Researcher: The target is Polymerase beta nucleotidyltransferase domain-containing protein: MNAVNLVRIKKIDDELIDYIARLVTEVIAPEKIIVFGSYAYGTPGKESDIDILVIVKESSLPRYKRSIPLYKELSGILIPKDLLVYTEDEIDEWSEVPQSFITTICKKGRVIYEKDKA

The starting nanobody, numbered sequentially along its chain, is: QVKLEESGGGSVQTGGSLRLTCAASGRTSSILAVGWFRQAPGKEREFVSGINLSVDRTGYADSVKGRFTISRDNAKNTVDLQMNSLKPEDTAIYYCAARNFAFGIDKEERYDYWGQGTQVTVSS

Predicted complex (target, then binder):
């Protein structure tokens, strides 16, 4: 574990969340970014994962490959991360399943970035 | 795309109150944070108060805590700054600003949309 990286990584706080949102917008052109899980619903300050859903307009990649550039750019943050990248069509497809994991995130999660609509 | 207009500025004596309103128009659905900033003559612009619209969390500069209150009115699409117990050092041009990120409300360089400003003058 790199001591310099430990000094740069604080507990999950507002500045870290904004930093992640800004980096995601630089890497992947999102339509919307949603934080979910314990930071959104639970007890901030515990040793928790950072749980983020990124919604993009479209992608030609299988879902598991879409998040690779994000994990690469965020590797200096040592807090465990769960980074999901879904397309708008995939979100719409799951919207008809009210108990689905993705629908739950969209319903209960906290929007931290939304692209300006032209 | 998004236009911000401040209103409610004016002159008041020390100890008085003013209520500033930031009205947003245009394509406002992507706005996730609103901040108030102020600039006194000869000084750099500084953060006053902000609201994270995603989680309804407010923040305040230390110099205004307990005296100023930020609030939103979704029906009118406005964000207000209630300023109580005003002091001469509160004299400044007050600007509202908006961004499409919910967090980082106190960082003026991260705001994309700015109003024209409204003058607040507090006399002794």
């Amino acid at each position: 574990m790199n001591a310099v990286n430990l000094v740069r990584i604080k507990k999950i706080d507002d500045e870290l969340i904004d930093y992640i949102a800004r980096l995601v917008t630089e890497v992947i052109a999102p339509e919307k970014i949603i934080v979910f899980g314990s930071y959104a619903y639970g007890t901030p300050g515990k040793e928790s994962d950072i749980d983020i859903l990124v919604i993009v307009k479209e992608s030609s990649l299988p879902r598991y490959k879409r998040s690779i550039p994000l994990y690469k750019e965020l590797s200096g943050i040592l807090i465990p991360k769960d980074l999901l990248v879904y397309t708008e069509d995939e979100i719409d497809e799951w919207s008809e399943v009210p108990q689905s994991f993705i629908t739950t995130i969209c319903k209960k999660g906290r929007v931290i970035y939304e692209k300006d609509k032209a | 795309q998004v236009k911000l207009e401040e209103s409610g500025g004016g002159s008041v004596q020390t100890g008085g109150s003013l209520r500033l309103t930031c009205a947003a128009s245009g394509r406002t659905s992507s706005i996730l944070a609103v901040g108030w900033f102020r600039q006194a003559p000869g000084k750099e612009r500084e953060f006053v108060s902000g609201i994270n619209l995603s989680v309804d969390r407010t923040g305040y500069a230390d110099s205004v805590k307990g005296r100023f209150t930020i609030s939103r009115d979704n029906a009118k699409n406005t964000v207000d700054l209630q300023m109580n117990s005003l002091k001469p050092e509160d004299t400044a041009i007050y600007y509202c600003a908006a961004r499409n990120f919910a967090f980082g409300i106190d960082k003026e360089e991260r705001y994309d949309y700015w109003g024209q400003g409204t003058q607040v003058t507090v006399s002794s």

Modeller: All structures and binding effects here are computational predictions, not experimental measurements.

Researcher: The first candidate is N100R, in CDR3. The asparagine packs against target Y113 and E114 and hydrogen-bonds to D116 and the E114 backbone. Is it a predicted upgrade over the starting design?

Modeller: No, a large downgrade, and the starting design remains the incumbent. No reliable binding pose emerges. Asparagine's short amide probably suits these close hydrogen bonds better than a long arginine does.

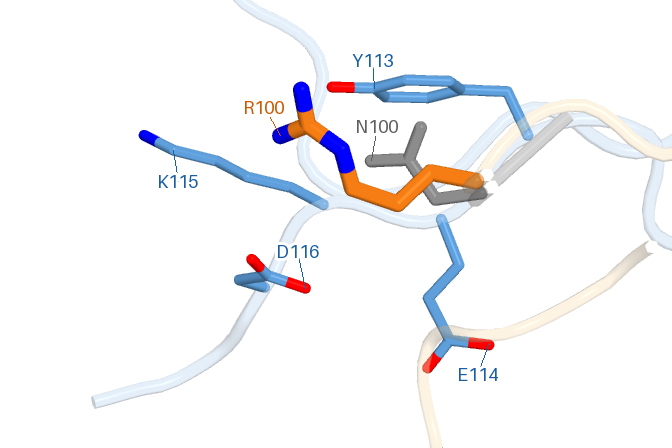
N100R beside target Y113, E114, K115 and D116, with the old side chain gray, the new one orange and target residues blue. Only one of the repeated predictions is pictured each time, with dashes for its possible hydrogen bonds; only those that persist from model to model count as bonds in the text.

Researcher: Binder R99, in CDR3, forms a salt bridge with target D18 but lies near the like-charged R22. Is R99K likely to reinforce the interaction?

Modeller: Yes, likely reinforced, and R99K joins the incumbent. The lysine loses the salt bridge and stays near R22, so its own contacts don't explain the gain. The benefit may be indirect: binder R110 now packs against target D18 and makes a backbone hydrogen bond with R22.

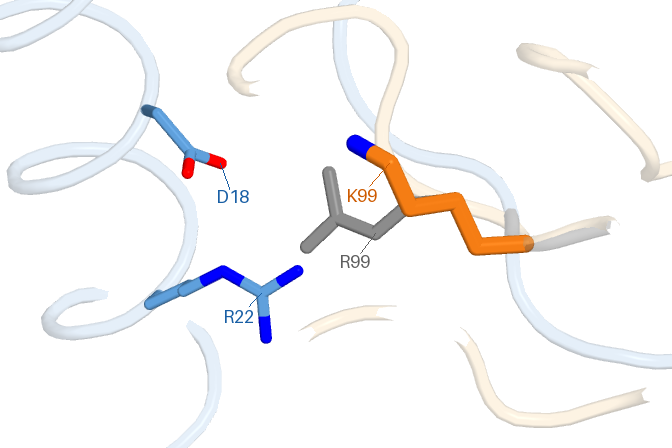
R99K with target D18 and R22.

Researcher: The binder's Y113, at the end of CDR3, hydrogen-bonds to target D116. Is Y113L a help, a hindrance or neither?

Modeller: A predicted hindrance. Leucine makes no lasting target contact, and binder R110 loses its salt bridge to E15. The tyrosine hydroxyl, which leucine lacks, probably helps hold this end of the loop.

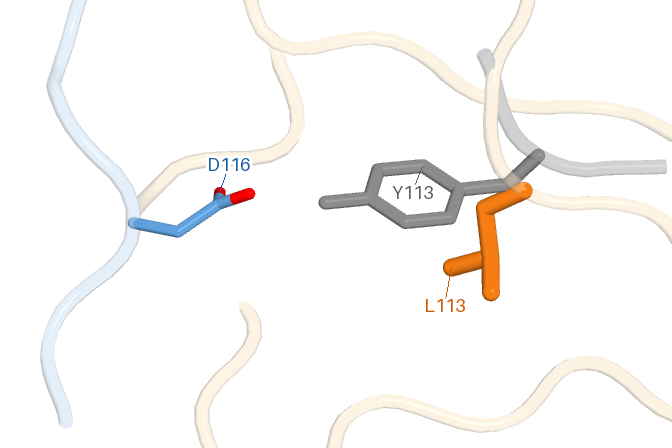
Binder Y113L with target D116.

Researcher: Binder A33, in CDR1, has no steady contact with the target. Is A33S likely to gain or lose affinity?

Modeller: Likely to lose it. Serine makes no steady contact either, yet binder R110 loses contacts with target E15, D18 and R22. The added hydroxyl might disturb how the loops sit together, but the contacts leave the cause unclear.

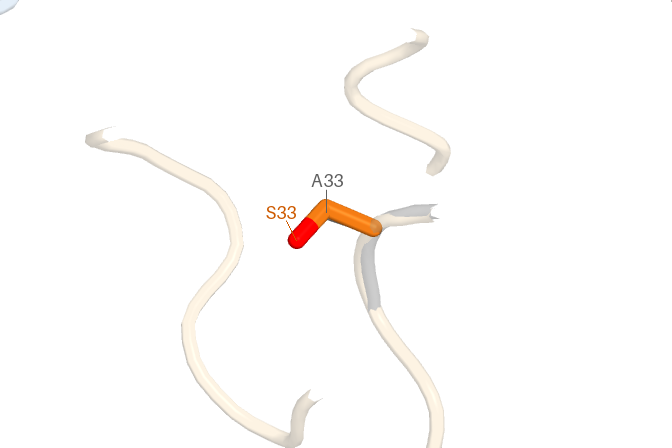
A33S, with no target residue close enough to be drawn.

Researcher: Binder F103, in CDR3, packs against target D14, I17, D18 and I112. Would you keep F103T or drop it?

Modeller: Drop it; predicted binding suffers badly, with no dependable pose. The phenyl ring spans a target helix and strand, and threonine is probably too small and polar to cover I17 and I112.

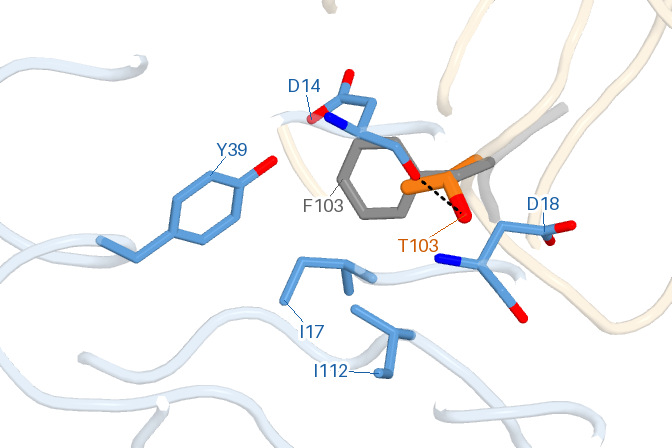
F103T amid target D14, I17, D18, Y39 and I112.

Researcher: Binder L32, in CDR1, rests on the target strand at V111, I112 and Y113. Do the predictions make L32Q an upgrade?

Modeller: No, a steep downgrade. Glutamine retains only V111, and binder R110 again loses contacts along the helix. This stretch of strand seems to need a hydrophobic partner, which a polar amide imitates poorly.

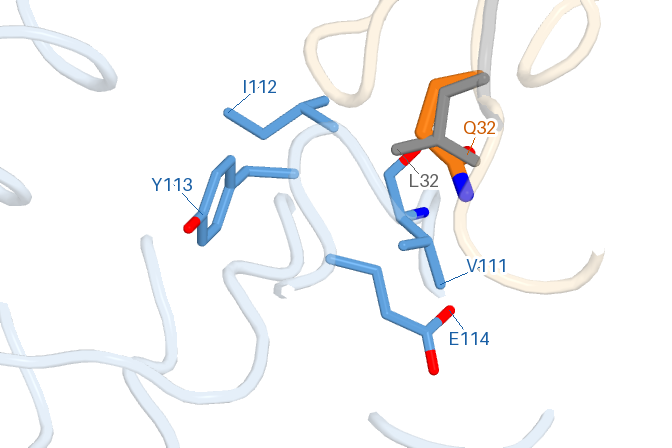
L32Q against target V111, I112, Y113 and E114.

Researcher: Binder F101, in CDR3, packs against target A21, R22, T25 and Y113. Is F101R likely to strengthen the interaction?

Modeller: No, it is likely to undermine it severely, and the model finds no convincing pose. The substitution presumably gives up aromatic packing between helix and strand while bringing positive charge close to target R22.

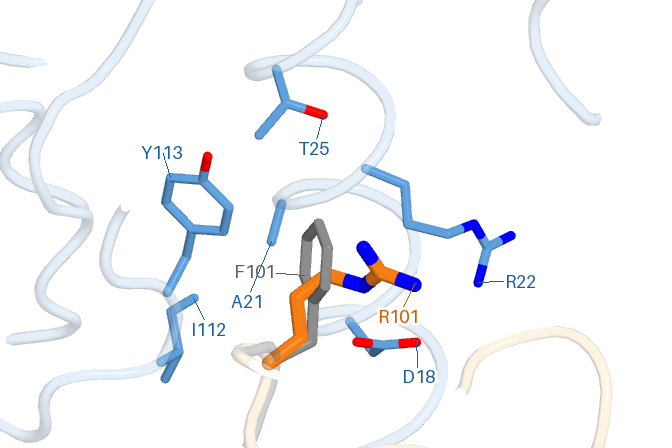
F101R with target A21, R22, T25 and Y113 among its neighbours.

Researcher: Binder G104, in CDR3, only grazes target D18. What is your verdict on G104I?

Modeller: A predicted help, so the incumbent now carries R99K+G104I. Isoleucine packs against target D14, E15 and D18, although binder F103 and R110 give up their packing on D18. Even acidic residues have carbon atoms to lean on, and isoleucine probably covers surface that glycine leaves bare.

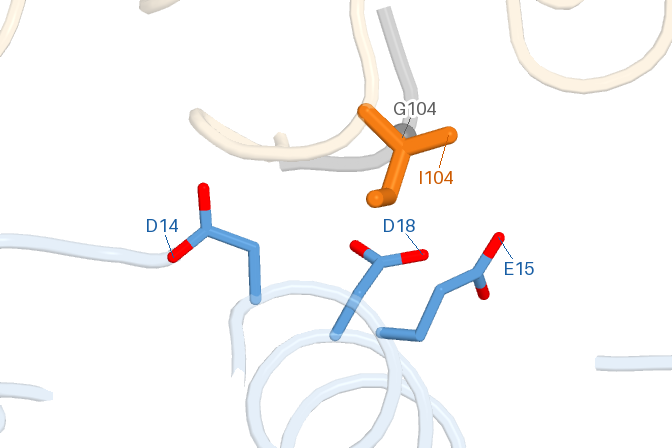
G104I beside target D14, E15 and D18.

Researcher: The binder's R110, in CDR3, forms salt bridges with target E15 and D18. It also packs against R22, despite their like charges, and makes a backbone hydrogen bond with it. Assess the affinity of R110Y.

Modeller: It is likely to fall. Tyrosine keeps only the packing on R22. Relief from the like charge apparently fails to repay the lost pairing with the acidic helix.

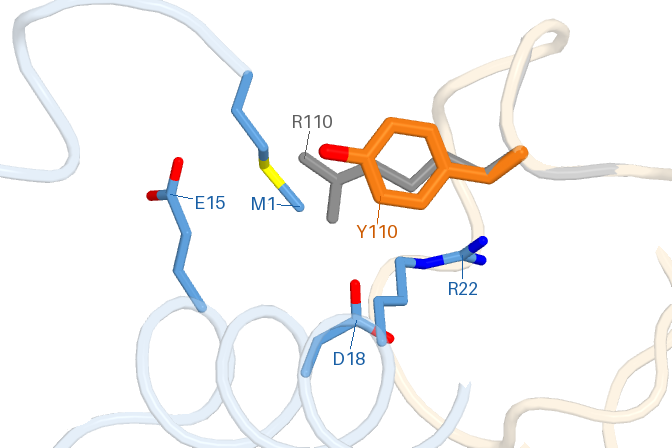
Binder R110Y with target E15, D18 and R22.

Researcher: Back to binder L32, lying on target V111, I112 and Y113. Keep or drop L32A?

Modeller: Drop it; modelled binding suffers greatly. Alanine has no stable contact with the target. Together with the glutamine result, this suggests the position needs both nonpolar character and enough length to reach the strand.

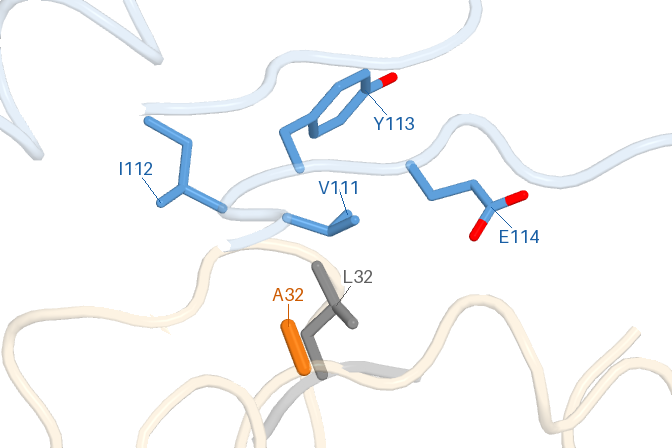
L32A facing target V111, I112, Y113 and E114.

Researcher: Binder V55, in CDR2, packs against the target's own R110. Is V55E expected to be an upgrade?

Modeller: Yes, an upgrade, and the incumbent becomes R99K+G104I+V55E. Glutamate preserves the packing and adds a salt bridge to that arginine, the likely source of the gain. Binder L32 also picks up target E114, and F103 regains D18. These changes apparently outweigh binder R57 losing its salt bridge to D14 and sitting near target R110.

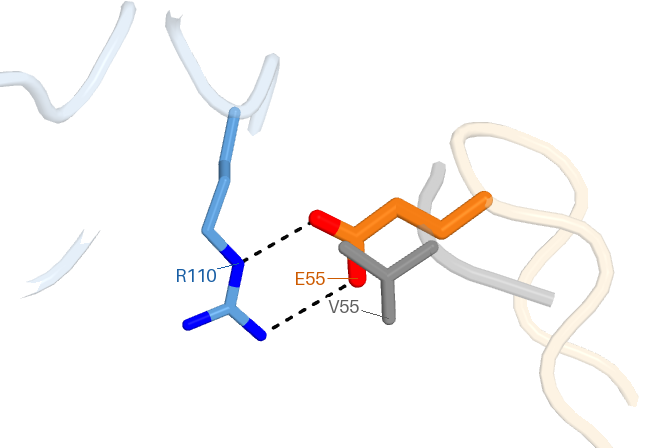
V55E with target R110.

Researcher: Binder R110 still pairs with target E15 and D18 and leans on R22. Is R110D likely to reinforce the interaction?

Modeller: No, likely to undermine it. Aspartate still packs on R22, but the salt bridges vanish and its negative charge sits near D18. As with tyrosine, the result suggests that the target's acids matter more here than its arginine.

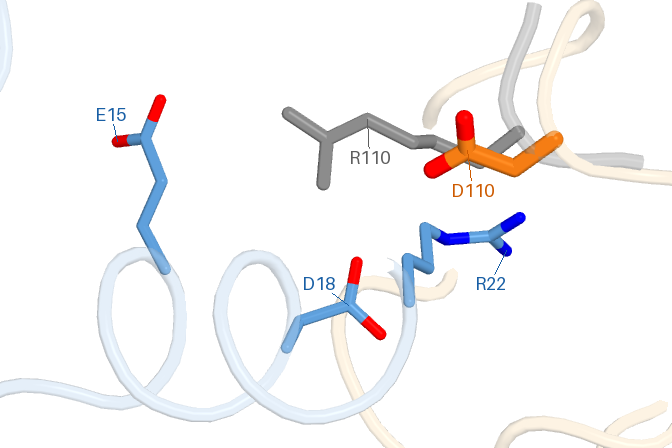
Binder R110D near target E15, D18 and R22.

Researcher: Binder I104 covers target D14, E15 and D18. Does I104D help, hinder or do neither?

Modeller: It is predicted to hinder greatly. Aspartate still touches E15 and D18, but probably repels them. The disturbance extends to the target strand, where binder L32 loses I112 and S54 loses its hydrogen bond to the V111 backbone.

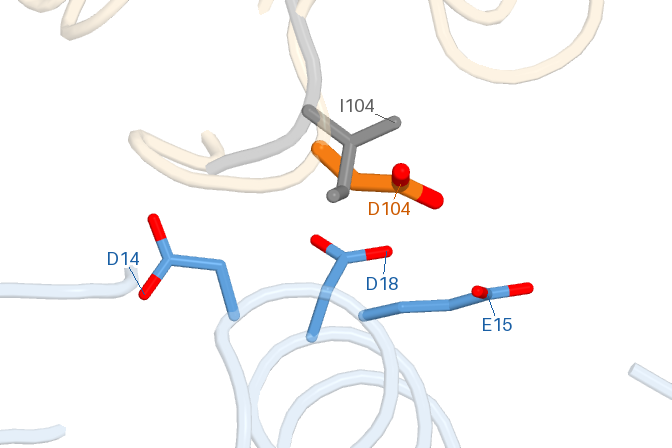
I104D beside target D14, E15 and D18.

Researcher: Binder S30, in CDR1, sits against target E114. Is S30L likely to gain or lose affinity?

Modeller: Likely to lose a great deal. Leucine packs on D116 instead, while binder N100 loses its hydrogen bond to that residue and L32 loses target I112. The bulkier side chain may crowd this polar corner and displace its neighbours.

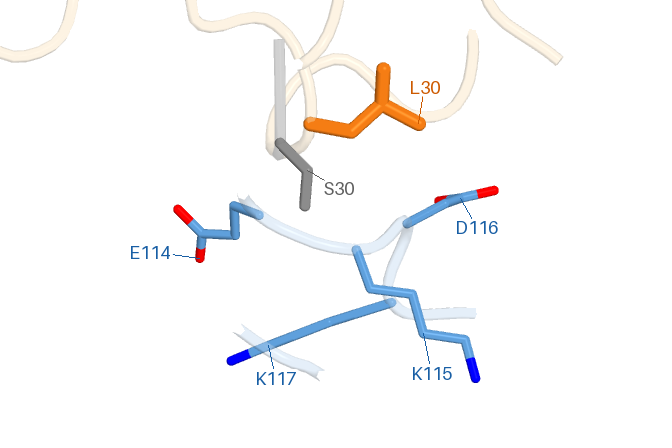
S30L with target E114, K115, D116 and K117.

Researcher: In the incumbent, CDR3 residue K107 forms a salt bridge with target E15. Would you keep K107Y?

Modeller: Drop it; predicted binding is much weaker. Tyrosine finds no steady partner, and binder R57 regaining its salt bridge to D14 doesn't compensate. Positive charge again appears valuable opposite the acidic part of the helix.

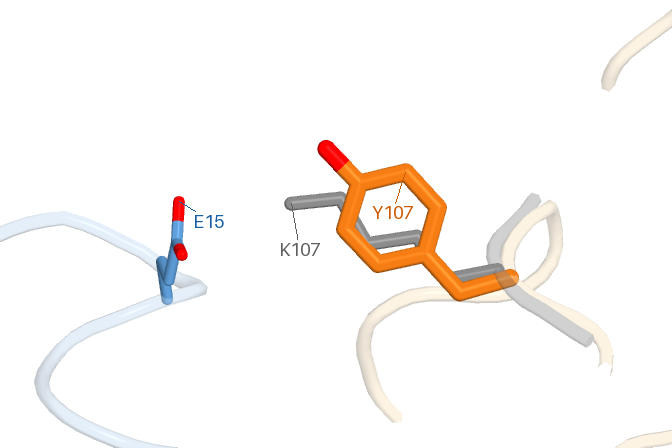
K107Y with target E15.

Researcher: Binder E55 packs against target R110 and forms a salt bridge with it. Is E55Q an upgrade in the predictions?

Modeller: No, a downgrade. Glutamine keeps the packing but loses the salt bridge, while binder L32 loses target E114 and F103 trades target R110 for Y39. Because glutamine is nearly glutamate's shape, this points to charge as the useful feature.

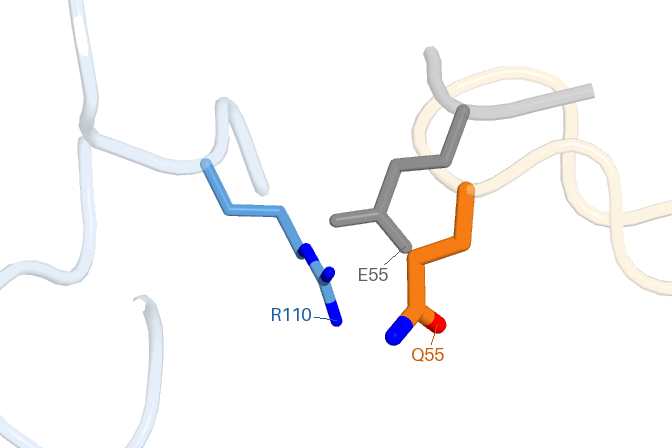
E55Q with target R110.

Researcher: Binder F103 now touches target D14, I17, D18, R110 and I112. Is F103G likely to reinforce binding?

Modeller: No, likely to weaken it sharply. Glycine merely brushes D14, and binder K107 and R110 lose their salt bridges to E15. Like the threonine result, this suggests the ring is an anchor, perhaps one that also positions the rest of CDR3.

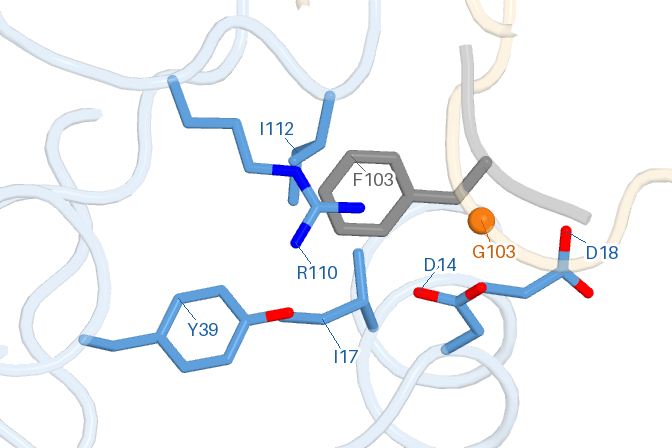
F103G amid target D14, I17, D18, Y39, R110 and I112.

Researcher: Consider N100R on the present incumbent, where the asparagine packs on target Y113 and hydrogen-bonds to D116 and the E114 backbone. What is the verdict?

Modeller: A predicted hindrance, though milder than before. This time arginine packs on Y113, K115 and D116, keeps the backbone-to-backbone bond with E114 and forms a salt bridge with D116. However, asparagine's side-chain hydrogen bonds are gone, and binder L32 loses target I112. A new salt bridge apparently cannot replace that close fit.

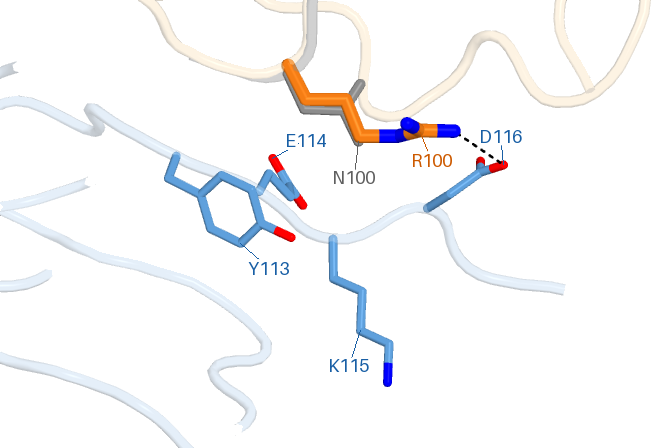
N100R in the later incumbent, with target Y113, E114, K115 and D116.

Researcher: Which design comes out best overall?

Modeller: V55E+R99K+G104I, which has a confidently modelled interface and is predicted to bind far better than the start. Its sequence is: QVKLEESGGGSVQTGGSLRLTCAASGRTSSILAVGWFRQAPGKEREFVSGINLSEDRTGYADSVKGRFTISRDNAKNTVDLQMNSLKPEDTAIYYCAAKNFAFIIDKEERYDYWGQGTQVTVSS

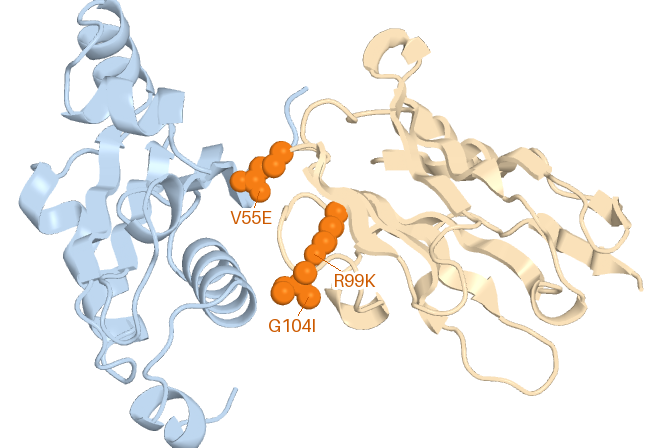
The final complex, with the target pale blue, the binder pale orange and side chains that differ from the start as orange spheres.

Researcher: What does this target want from a binder?

Modeller: The predictions favor a hydrophobic core, with binder F101 and F103 spanning the target's helix and strand, and L32 lying along that strand. Binder N100 and A102 pair with the strand's backbone, while the side chains of N100 and binder Y113 hydrogen-bond to target D116.

Around that core they favor matched charges: binder K107 and R110 facing target E15 and D18, and binder E55 facing target R110. On the binder, isoleucine at 104 does better than glycine, and lysine at 99 and alanine at 33 are preferred for less clear reasons.

They argue against shrinking the core residues or making them polar, placing acids at binder 104 or 110, removing the charges at 55, 107 or 110, and putting bulky side chains in place of S30 or N100.